Scientist: The target is UPF0225 protein CV_3559 from Chromobacterium violaceum: MKSKKQARAACPCGGGELAACCGRYLGPDASPAPTAQALMRSRYSAYALGLEDYLLATWHPSTRPEALHLDEDAGVVKWIGLEVKRCEAGSERDAEGVVEFVARCKVGGKAERMHETSRFLREDGRWYYVSGLVA

The starting nanobody, numbered sequentially along its chain, is: EVQLVESGGGLVQPGGSLRLSCAASGRNIFFLAMAWYRQAPGKGRELVAGIAALGGTNYADSVKGRFTISRDNAKNTLYLQMNSLRPEDTAVYYCAASRGNLAGEEARNPEYWDYWGQGTLVTVSS

In silico complex, binder last:
Amino acid sequence: MKSKKQARAACPCGGGELAACCGRYLGPDASPAPTAQALMRSRYSAYALGLEDYLLATWHPSTRPEALHLDEDAGVVKWIGLEVKRCEAGSERDAEGVVEFVARCKVGGKAERMHETSRFLREDGRWYYVSGLVA
Amino acid sequence: EVQLVESGGGLVQPGGSLRLSCAASGRNIFFLAMAWYRQAPGKGRELVAGIAALGGTNYADSVKGRFTISRDNAKNTLYLQMNSLRPEDTAVYYCAASRGNLAGEEARNPEYWDYWGQGTLVTVSS
Repeated sequence: MKSKKQARAACPCGGGELAACCGRYLGPDASPAPTAQALMRSRYSAYALGLEDYLLATWHPSTRPEALHLDEDAGVVKWIGLEVKRCEAGSERDAEGVVEFVARCKVGGKAERMHETSRFLREDGRWYYVSGLVA
Repeated sequence: EVQLVESGGGLVQPGGSLRLSCAASGRNIFFLAMAWYRQAPGKGRELVAGIAALGGTNYADSVKGRFTISRDNAKNTLYLQMNSLRPEDTAVYYCAASRGNLAGEEARNPEYWDYWGQGTLVTVSS
């Protein structure tokens, strides 16, 4: 019952239906995101959907926090949009990638924008988020 | 520009508790990495606890289970709840922030933190 409703939901990242977009990477037995941009979009969707395990699993070990506590923000933060501005490298065969994006959210009902340039590394065939600089 | 002002330090007996506050201005702290560092006399600054932009936390081993980092985004304030205080927790405590999303190993390097408060003294003695 739940899987039919989720399959038709819009992807939080704005790329169409969830199942055909980030959902390819978020579910059980999912394939790893093939590019830095795909990983970045899927991590945005994971924040929007509260998928903490996915975020921690796709964080590079050198920068991975011990815990995220997404449930503490759930009533306060609502993600409302994503715009990818630029990608440097980050293709299926690259070892490094950079993705610049603007994410929009509401924090306590007040609209906010986050403009981040994020770095990604590919290790053992999997992309990982390393760090970012918020402008 | 970000300005950070710590408060809540003081003298406390072993086993006691204190809550430190760091009031921030200039930017919404939800989008900053923030941390508490401390410096005991004759020692370098060490990370006590960090919170990444968007909420990830880390703690020094010596404070796990006793200290809790948190933030109130509406008040733009970072907190450190310190319980079961010990004499070795005596130090000046500093609030730090960075525009970089610092977590894990990077959060332990003081050179990556862009903004620092002036510090608040915590003394734990009988």

Colleague: Every complex here is a model, and every binding outcome is predicted from those models rather than measured.

Scientist: What does R99G/N101L do in the binder's CDR3?

Colleague: The starting design has no reliable placement on the target, so the old residues have no known partners. Predicted affinity falls. The variant's placement is also uncertain, leaving no contacts to explain the result.

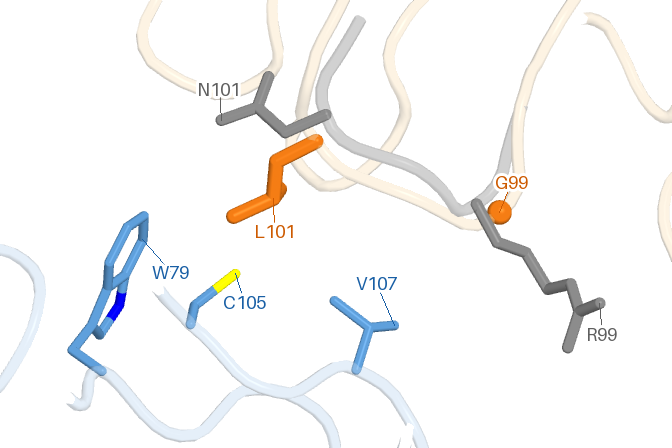
R99G/N101L near target Trp79, Cys105 and Val107, with the old binder laid onto the new pose, old side chains gray, new ones orange and target residues blue. Dashes in these pictures mark polar contacts in a single prediction; the discussion ignores those that don't recur across predictions.

Scientist: What about G56M/A103T, spanning CDR2 and CDR3?

Colleague: Neither old residue has an assignable contact. The calculation disfavors the pair. Both replacements add bulk, but without a settled pose I cannot say where it goes.

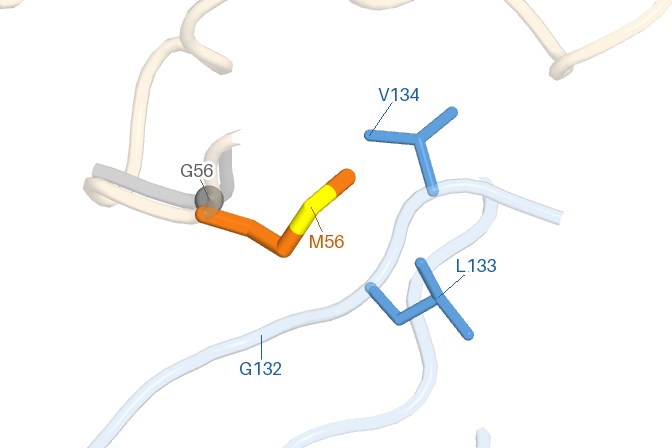
G56M near target Gly132, Leu133 and Val134, with the old binder overlaid on the new pose.

Scientist: And R27Y/N101H/A103T, which brings in CDR1?

Colleague: The parent sequence is still the starting design, with its contacts unknown. Predicted affinity drops. The complex remains undefined, and the three effects cannot be separated.

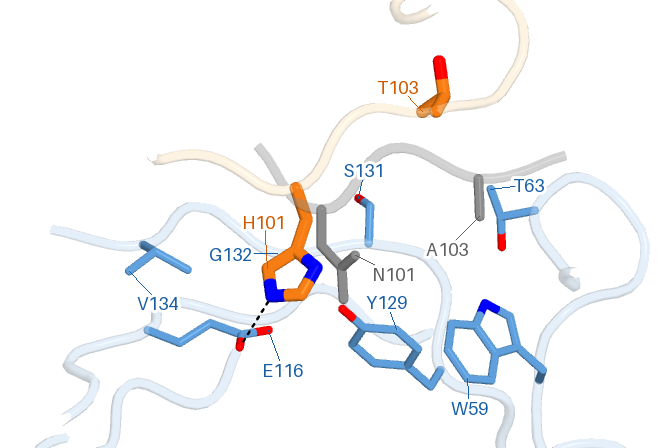
N101H/A103T with target Trp59, Thr63, Tyr129 and Gly132.

Scientist: How does R99G/E106I fare?

Colleague: It removes two CDR3 charges whose partners are unknown. This variant is disfavored, and it yields no dependable pose that could suggest why.

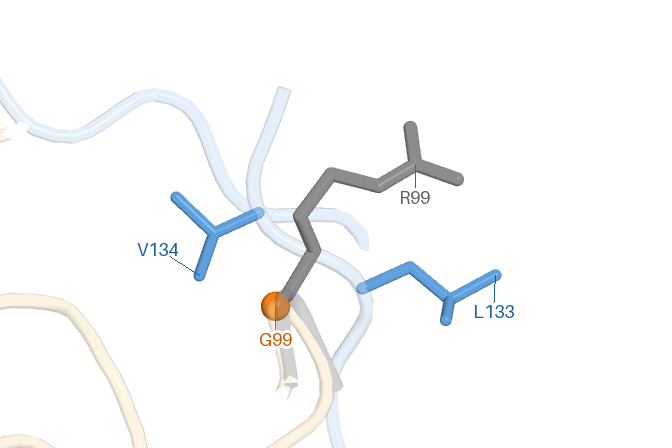
R99G beside target Leu133 and Val134.

Scientist: What happens with R27L/G100I?

Colleague: Binder Arg27 in CDR1 and Gly100 in CDR3 have no established contacts. Predicted affinity rises, and this becomes the parent sequence. The binder now takes a defined pose, although Leu27 makes no lasting contact and Ile100 only grazes target Gly132 and Leu133. Replacing a flexible glycine may steady CDR3, but neither replacement can be credited alone.

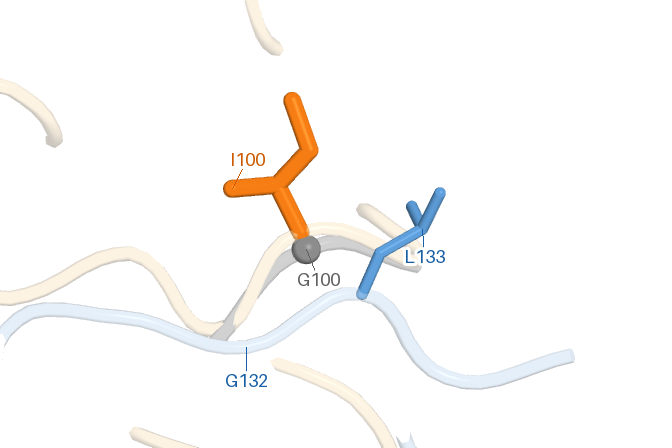
G100I beside target Gly132 and Leu133.

Scientist: From that parent sequence, what does F31Y/G104T do?

Colleague: In CDR1, binder Phe31 rests against target Cys105, Glu112, Arg113 and Met114, while Gly104 in CDR3 skims target Ser62, Thr63 and Arg64. Predicted affinity falls, and the pose becomes uncertain. The added hydroxyl may be awkward to bury, or threonine may restrict a bend that glycine allows.

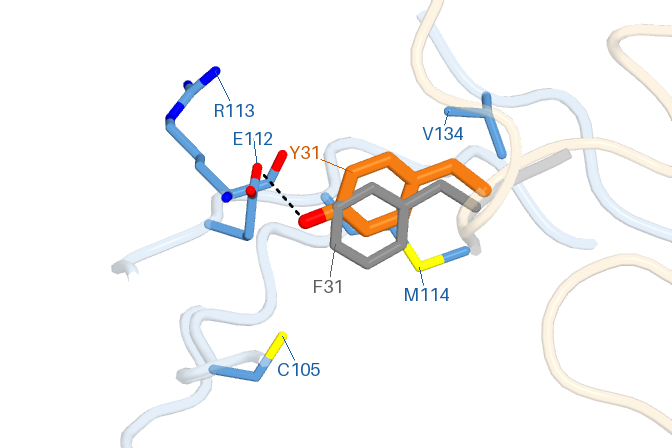
F31Y among target Cys105, Glu112, Arg113 and Met114.

Scientist: What about the two asparagines, with N58K/N101T?

Colleague: Binder Asn58 in CDR2 lies against target Glu66 and hydrogen-bonds to its backbone. Binder Asn101 hydrogen-bonds to target Tyr129 and pairs backbone to backbone with Gly132. The variant is probably disfavored, so the parent sequence stays. No clear pose emerges; perhaps the shorter, branched threonine cannot reproduce asparagine's bonding geometry.

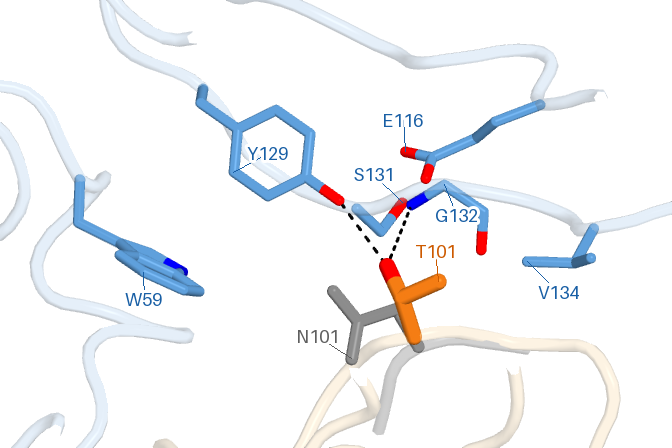
N101T with target Trp59, Tyr129, Ser131 and Gly132.

Scientist: And I100D/A103I/E106L, all within CDR3?

Colleague: Binder Ile100 brushes target Gly132 and Leu133, Ala103 sits against target Pro65, and Glu106 just reaches target Thr63. Computed affinity falls, with no trustworthy placement. Isoleucine could be too large for alanine's spot against the proline ring, though the other replacements may contribute.

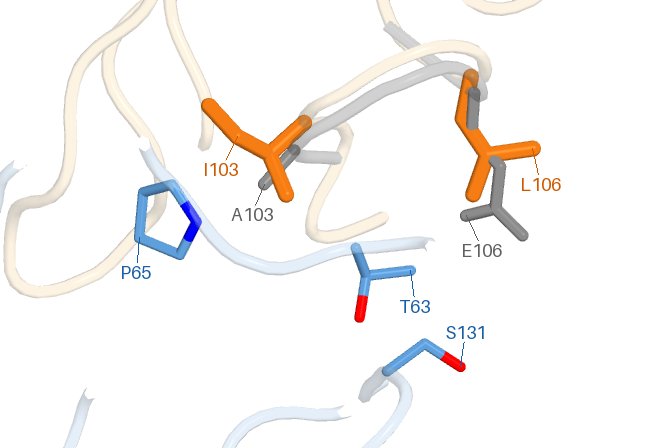
A103I/E106L near target Thr63, Pro65 and Ser131.

Scientist: What if arginine moves along the loop, as in R99G/N101R?

Colleague: Binder Arg99 shares a backbone hydrogen bond with target Val134, and Asn101 bonds to target Tyr129 and Gly132. The calculation disfavors the change, and the pose loses definition. Glycine may loosen this paired stretch of backbone, while a long arginine may not fit where asparagine does.

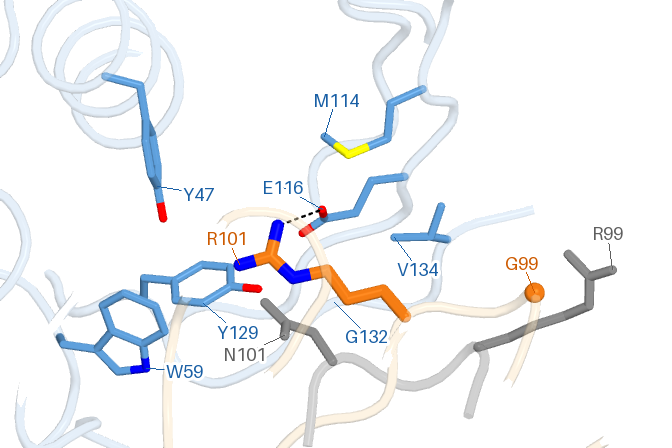
R99G/N101R with target Glu116, Tyr129, Gly132 and Val134.

Scientist: How does I100E/A103L compare with the parent sequence?

Colleague: It alters binder Ile100, lightly touching target Gly132 and Leu133, and binder Ala103, against target Pro65. Predicted affinity is lower. No new contacts can be assigned. Crowding at the proline is again plausible, but glutamate's own effect is not isolated.

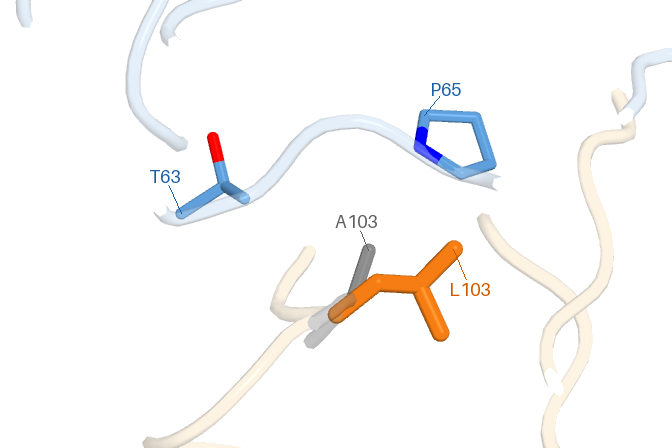
A103L beside target Thr63 and Pro65.

Scientist: What does I100G/R108L give?

Colleague: Binder Ile100 has only its glancing contacts, and Arg108 in CDR3 has no regular partner. The pair is disfavored, and the binder no longer settles in one place. That fits the idea that glycine at position 100 leaves the loop too mobile, although R108L could also matter.

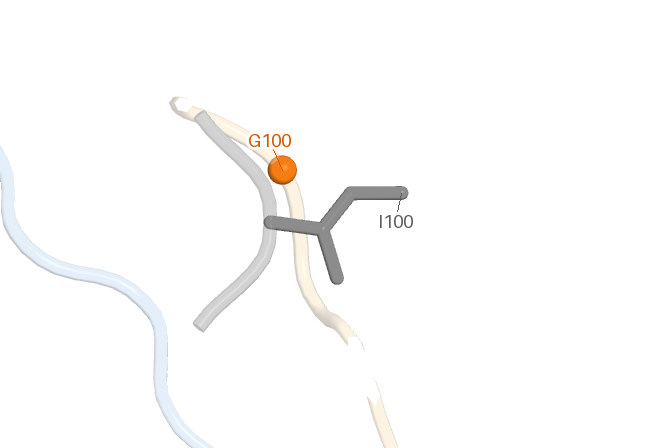
I100G with the old binder overlaid on the new pose and no target residue near enough to draw.

Scientist: What about A53K/N58D in CDR2?

Colleague: Binder Ala53 has no consistent contact, while Asn58 touches target Glu66 and bonds to its backbone. Predicted affinity rises sharply, and both replacements enter the parent sequence. Lys53 forms a salt bridge with target Glu116 and lies along Met114 and Val134. Asp58 keeps the backbone bond and meets target Pro65, despite sitting near Glu66's like charge. Elsewhere, binder Glu106 settles against target Thr63, and binder Leu54 leaves target Met114. Lysine plausibly helps because its hydrocarbon stem covers nonpolar surface while its tip reaches an acid, but the two replacements arrive together.

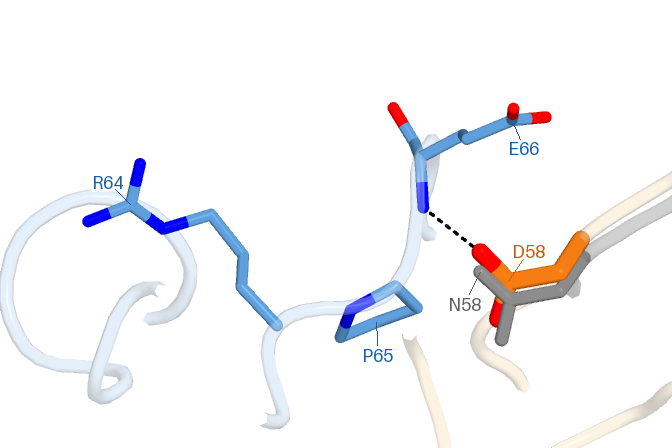
N58D beside target Arg64, Pro65 and Glu66.

Scientist: On that background, how does Y59K/N101Q do?

Colleague: Binder Tyr59 in CDR2 bonds through its backbone to target Glu66, and Asn101 holds target Tyr129 and Gly132. Predicted affinity is essentially unchanged, so the parent sequence stays. The pose shifts: Lys59 has no stable partner, and Gln101 leans on target Trp59 and Pro65. Binder Lys53 trades its nonpolar contacts for a bond to target Gly132's backbone, while binder Asn28 and Leu54 gain packing against target Glu112 and Met114, respectively. Gains and losses may cancel.

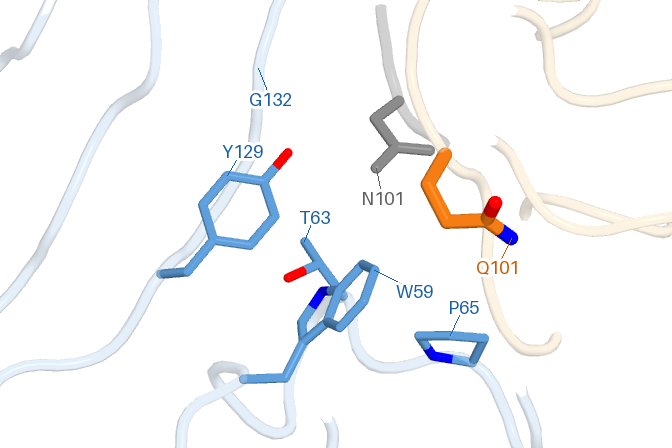
N101Q among target Trp59, Pro65, Tyr129 and Gly132.

Scientist: And F30Y/R99L?

Colleague: Binder Phe30 in CDR1 nestles against target Val77, Trp79 and Val107, and Arg99 pairs with target Val134's backbone. The calculation strongly disfavors this variant. Tyr30 gains a hydrogen bond to target Asp73 and keeps both valines but loses Trp79. Leu99 preserves the backbone pairing, while binder Tyr59 loses its bond to target Glu66. Those losses may outweigh the new bond.

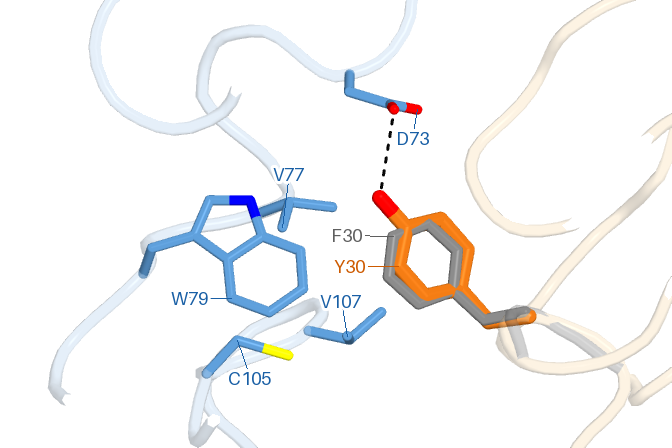
F30Y with target Asp73, Val77, Trp79 and Val107.

Scientist: What comes of L54W/G55S/I100L?

Colleague: In CDR2, binder Leu54 rests on target Tyr47 and Trp79, and Gly55 skims target Ala67, Leu68 and His69. Ile100 grazes target Gly132 and Leu133. Predicted affinity falls. Yet Trp54 adds target Met114, Ser55 hydrogen-bonds to target His69 and Asp73, and Leu100 packs against target Leu133. The cost may lie with their neighbors: binder Phe31, Lys53 and Tyr59 lose contacts with target Arg113, Met114 and Glu66, respectively.

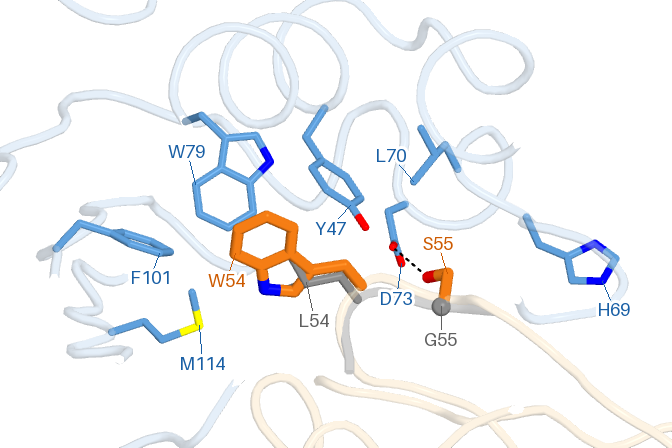
L54W/G55S among target Tyr47, His69, Asp73, Trp79 and Met114.

Scientist: How about R99L/E106R?

Colleague: Binder Arg99 has its backbone bond to target Val134, and Glu106 lies against target Thr63. There is a large fall in predicted affinity, and no reliable pose remains. Reversing the charge at position 106 might disturb CDR3, but the contacts do not establish a cause.

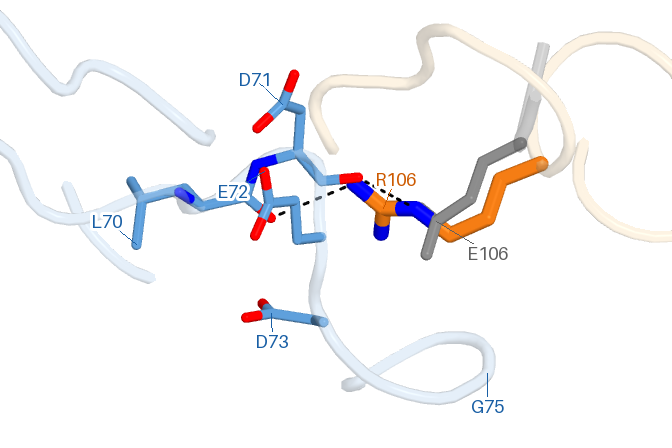
E106R near target Leu70, Asp71, Glu72 and Asp73, with the old binder overlaid on the new pose.

Scientist: What does F30Y/A107S do?

Colleague: Binder Phe30 contacts target Val77, Trp79 and Val107; the binder's own Ala107, in CDR3, has no persistent partner. Predicted affinity holds about level, and the parent sequence is kept. Tyr30 bonds to target Asp73, this time retaining Val77 and Trp79 but losing Val107, while Ser107 stays unengaged. Binder Lys53 shifts its packing from target Val134 to Glu116, Asn28 meets target Glu112, and Arg99 bonds to target Ala135's backbone. Tyrosine thus seems tolerable when the ring stays against the tryptophan.

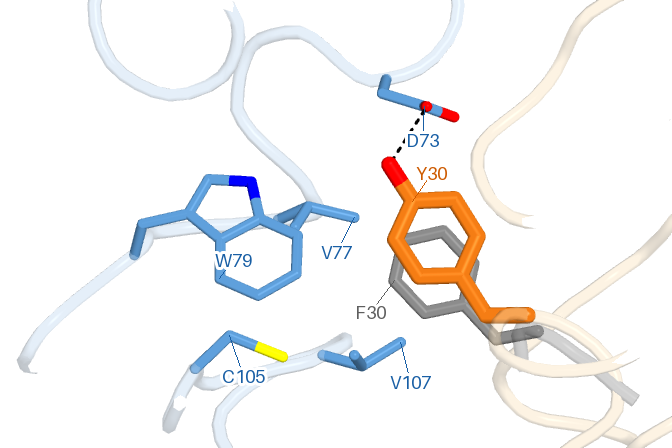
F30Y beside target Asp73, Val77, Trp79 and Val107.

Scientist: And L27R/R99L/I100E?

Colleague: Binder Leu27 has no lasting contact, Arg99 pairs with target Val134, and Ile100 only brushes target Gly132 and Leu133. The calculation favors this variant, which becomes the parent sequence. The restored Arg27 bonds to target Ala135's backbone, and Leu99 keeps the pairing. Glu100 forms a salt bridge with target Arg119, hydrogen-bonds to Ser131 and the Gly132 backbone, and lies against Leu133. Binder Lys53 and Asn101 gain bonds to target Gly132 and Ser131, respectively, while Phe31 leaves target Arg113.

Glutamate's reach and charge appear to suit this polar patch. Still, both I100E and R99L also occur in disfavored variants, so their value probably depends on the surrounding sequence.

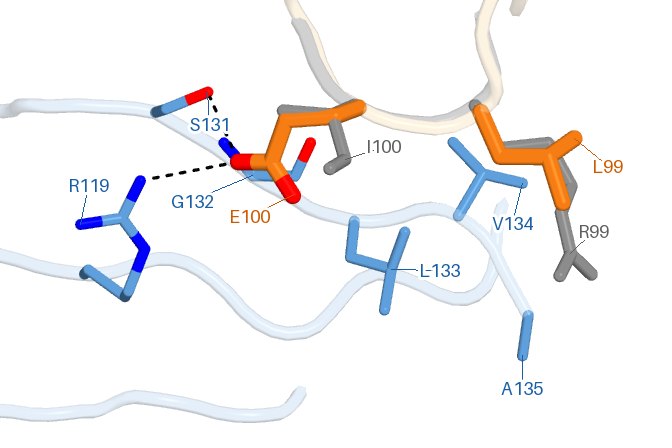
R99L/I100E with target Arg119, Ser131, Gly132, Leu133 and Val134.

Scientist: What happens with K53A/A103G/E105L?

Colleague: Binder Lys53 bridges to target Glu116, bonds to Gly132 and touches Val134. In CDR3, Ala103 rests on target Pro65, and Glu105 pairs with target Ser62's backbone. Predicted affinity falls steeply. Ala53 loses all of lysine's contacts, Gly103 merely skims target Ser62 and Thr63, and Leu105 keeps the backbone bond. Binder Glu100 also loses its links to target Arg119 and Gly132. Losing both salt bridges and the proline contact likely outweighs the packing that binder Phe31 and Leu54 regain.

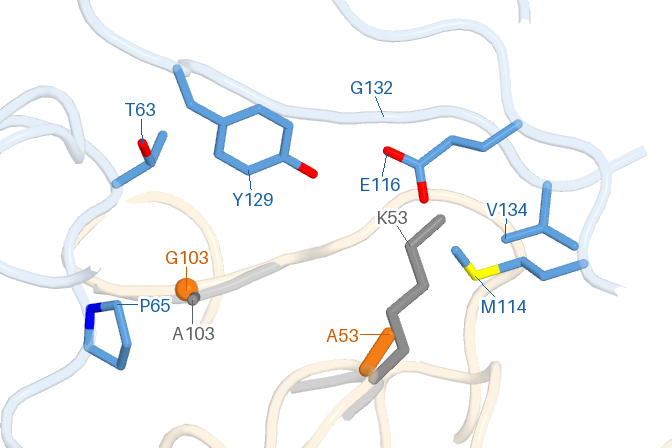
K53A/A103G with target Thr63, Pro65, Glu116, Gly132 and Val134.

Scientist: Which design comes out best overall?

Colleague: The one carrying A53K/N58D/R99L/G100E relative to the start. It has a confidently modeled interface and is strongly favored over the starting design by the calculation: EVQLVESGGGLVQPGGSLRLSCAASGRNIFFLAMAWYRQAPGKGRELVAGIAKLGGTDYADSVKGRFTISRDNAKNTLYLQMNSLRPEDTAVYYCAASLENLAGEEARNPEYWDYWGQGTLVTVSS

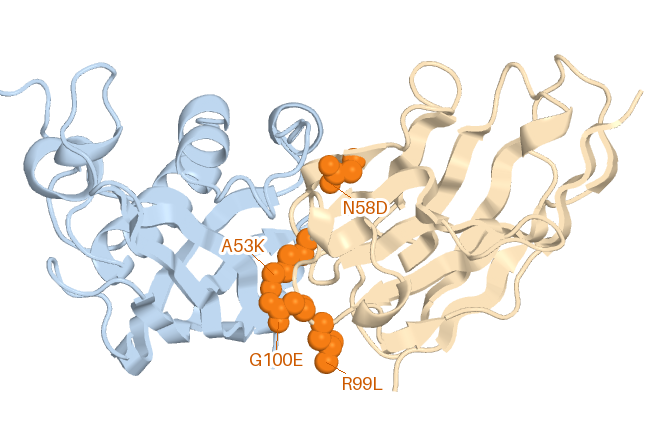
The whole final complex, with the target pale blue, the binder pale orange and side chains that differ from the start as orange spheres.

Scientist: So what does this target want from a binder?

Colleague: The predictions favor long, charged side chains that also pack: binder Lys53 reaching target Glu116, and binder Glu100 reaching target Arg119. They favor aromatic or aliphatic residues over the nonpolar surface, with binder Phe30 on target Val77, Trp79 and Val107, Phe31 on target Cys105 and Met114, and Leu54 on target Tyr47 and Trp79.

Backbone hydrogen bonds appear to align the loops, joining binder Leu99 and Asn101 to target Val134 and Gly132, binder Thr57 to target Glu66 and Ala67, and binder Glu105 to target Ser62. Binder Asp58, Tyr59 and framework Lys64 gather around target Glu66, the lysine forming a salt bridge. An amide seems to suit binder position 101, and a small alanine at 103 fits target Pro65.

The calculations tend to disfavor variants with glycine at binder position 99 or 100, extra bulk at 103, or the loss of Lys53 or Glu106, though all these lessons come from combined replacements. They also caution against adding contacts at the expense of those the neighboring residues already make.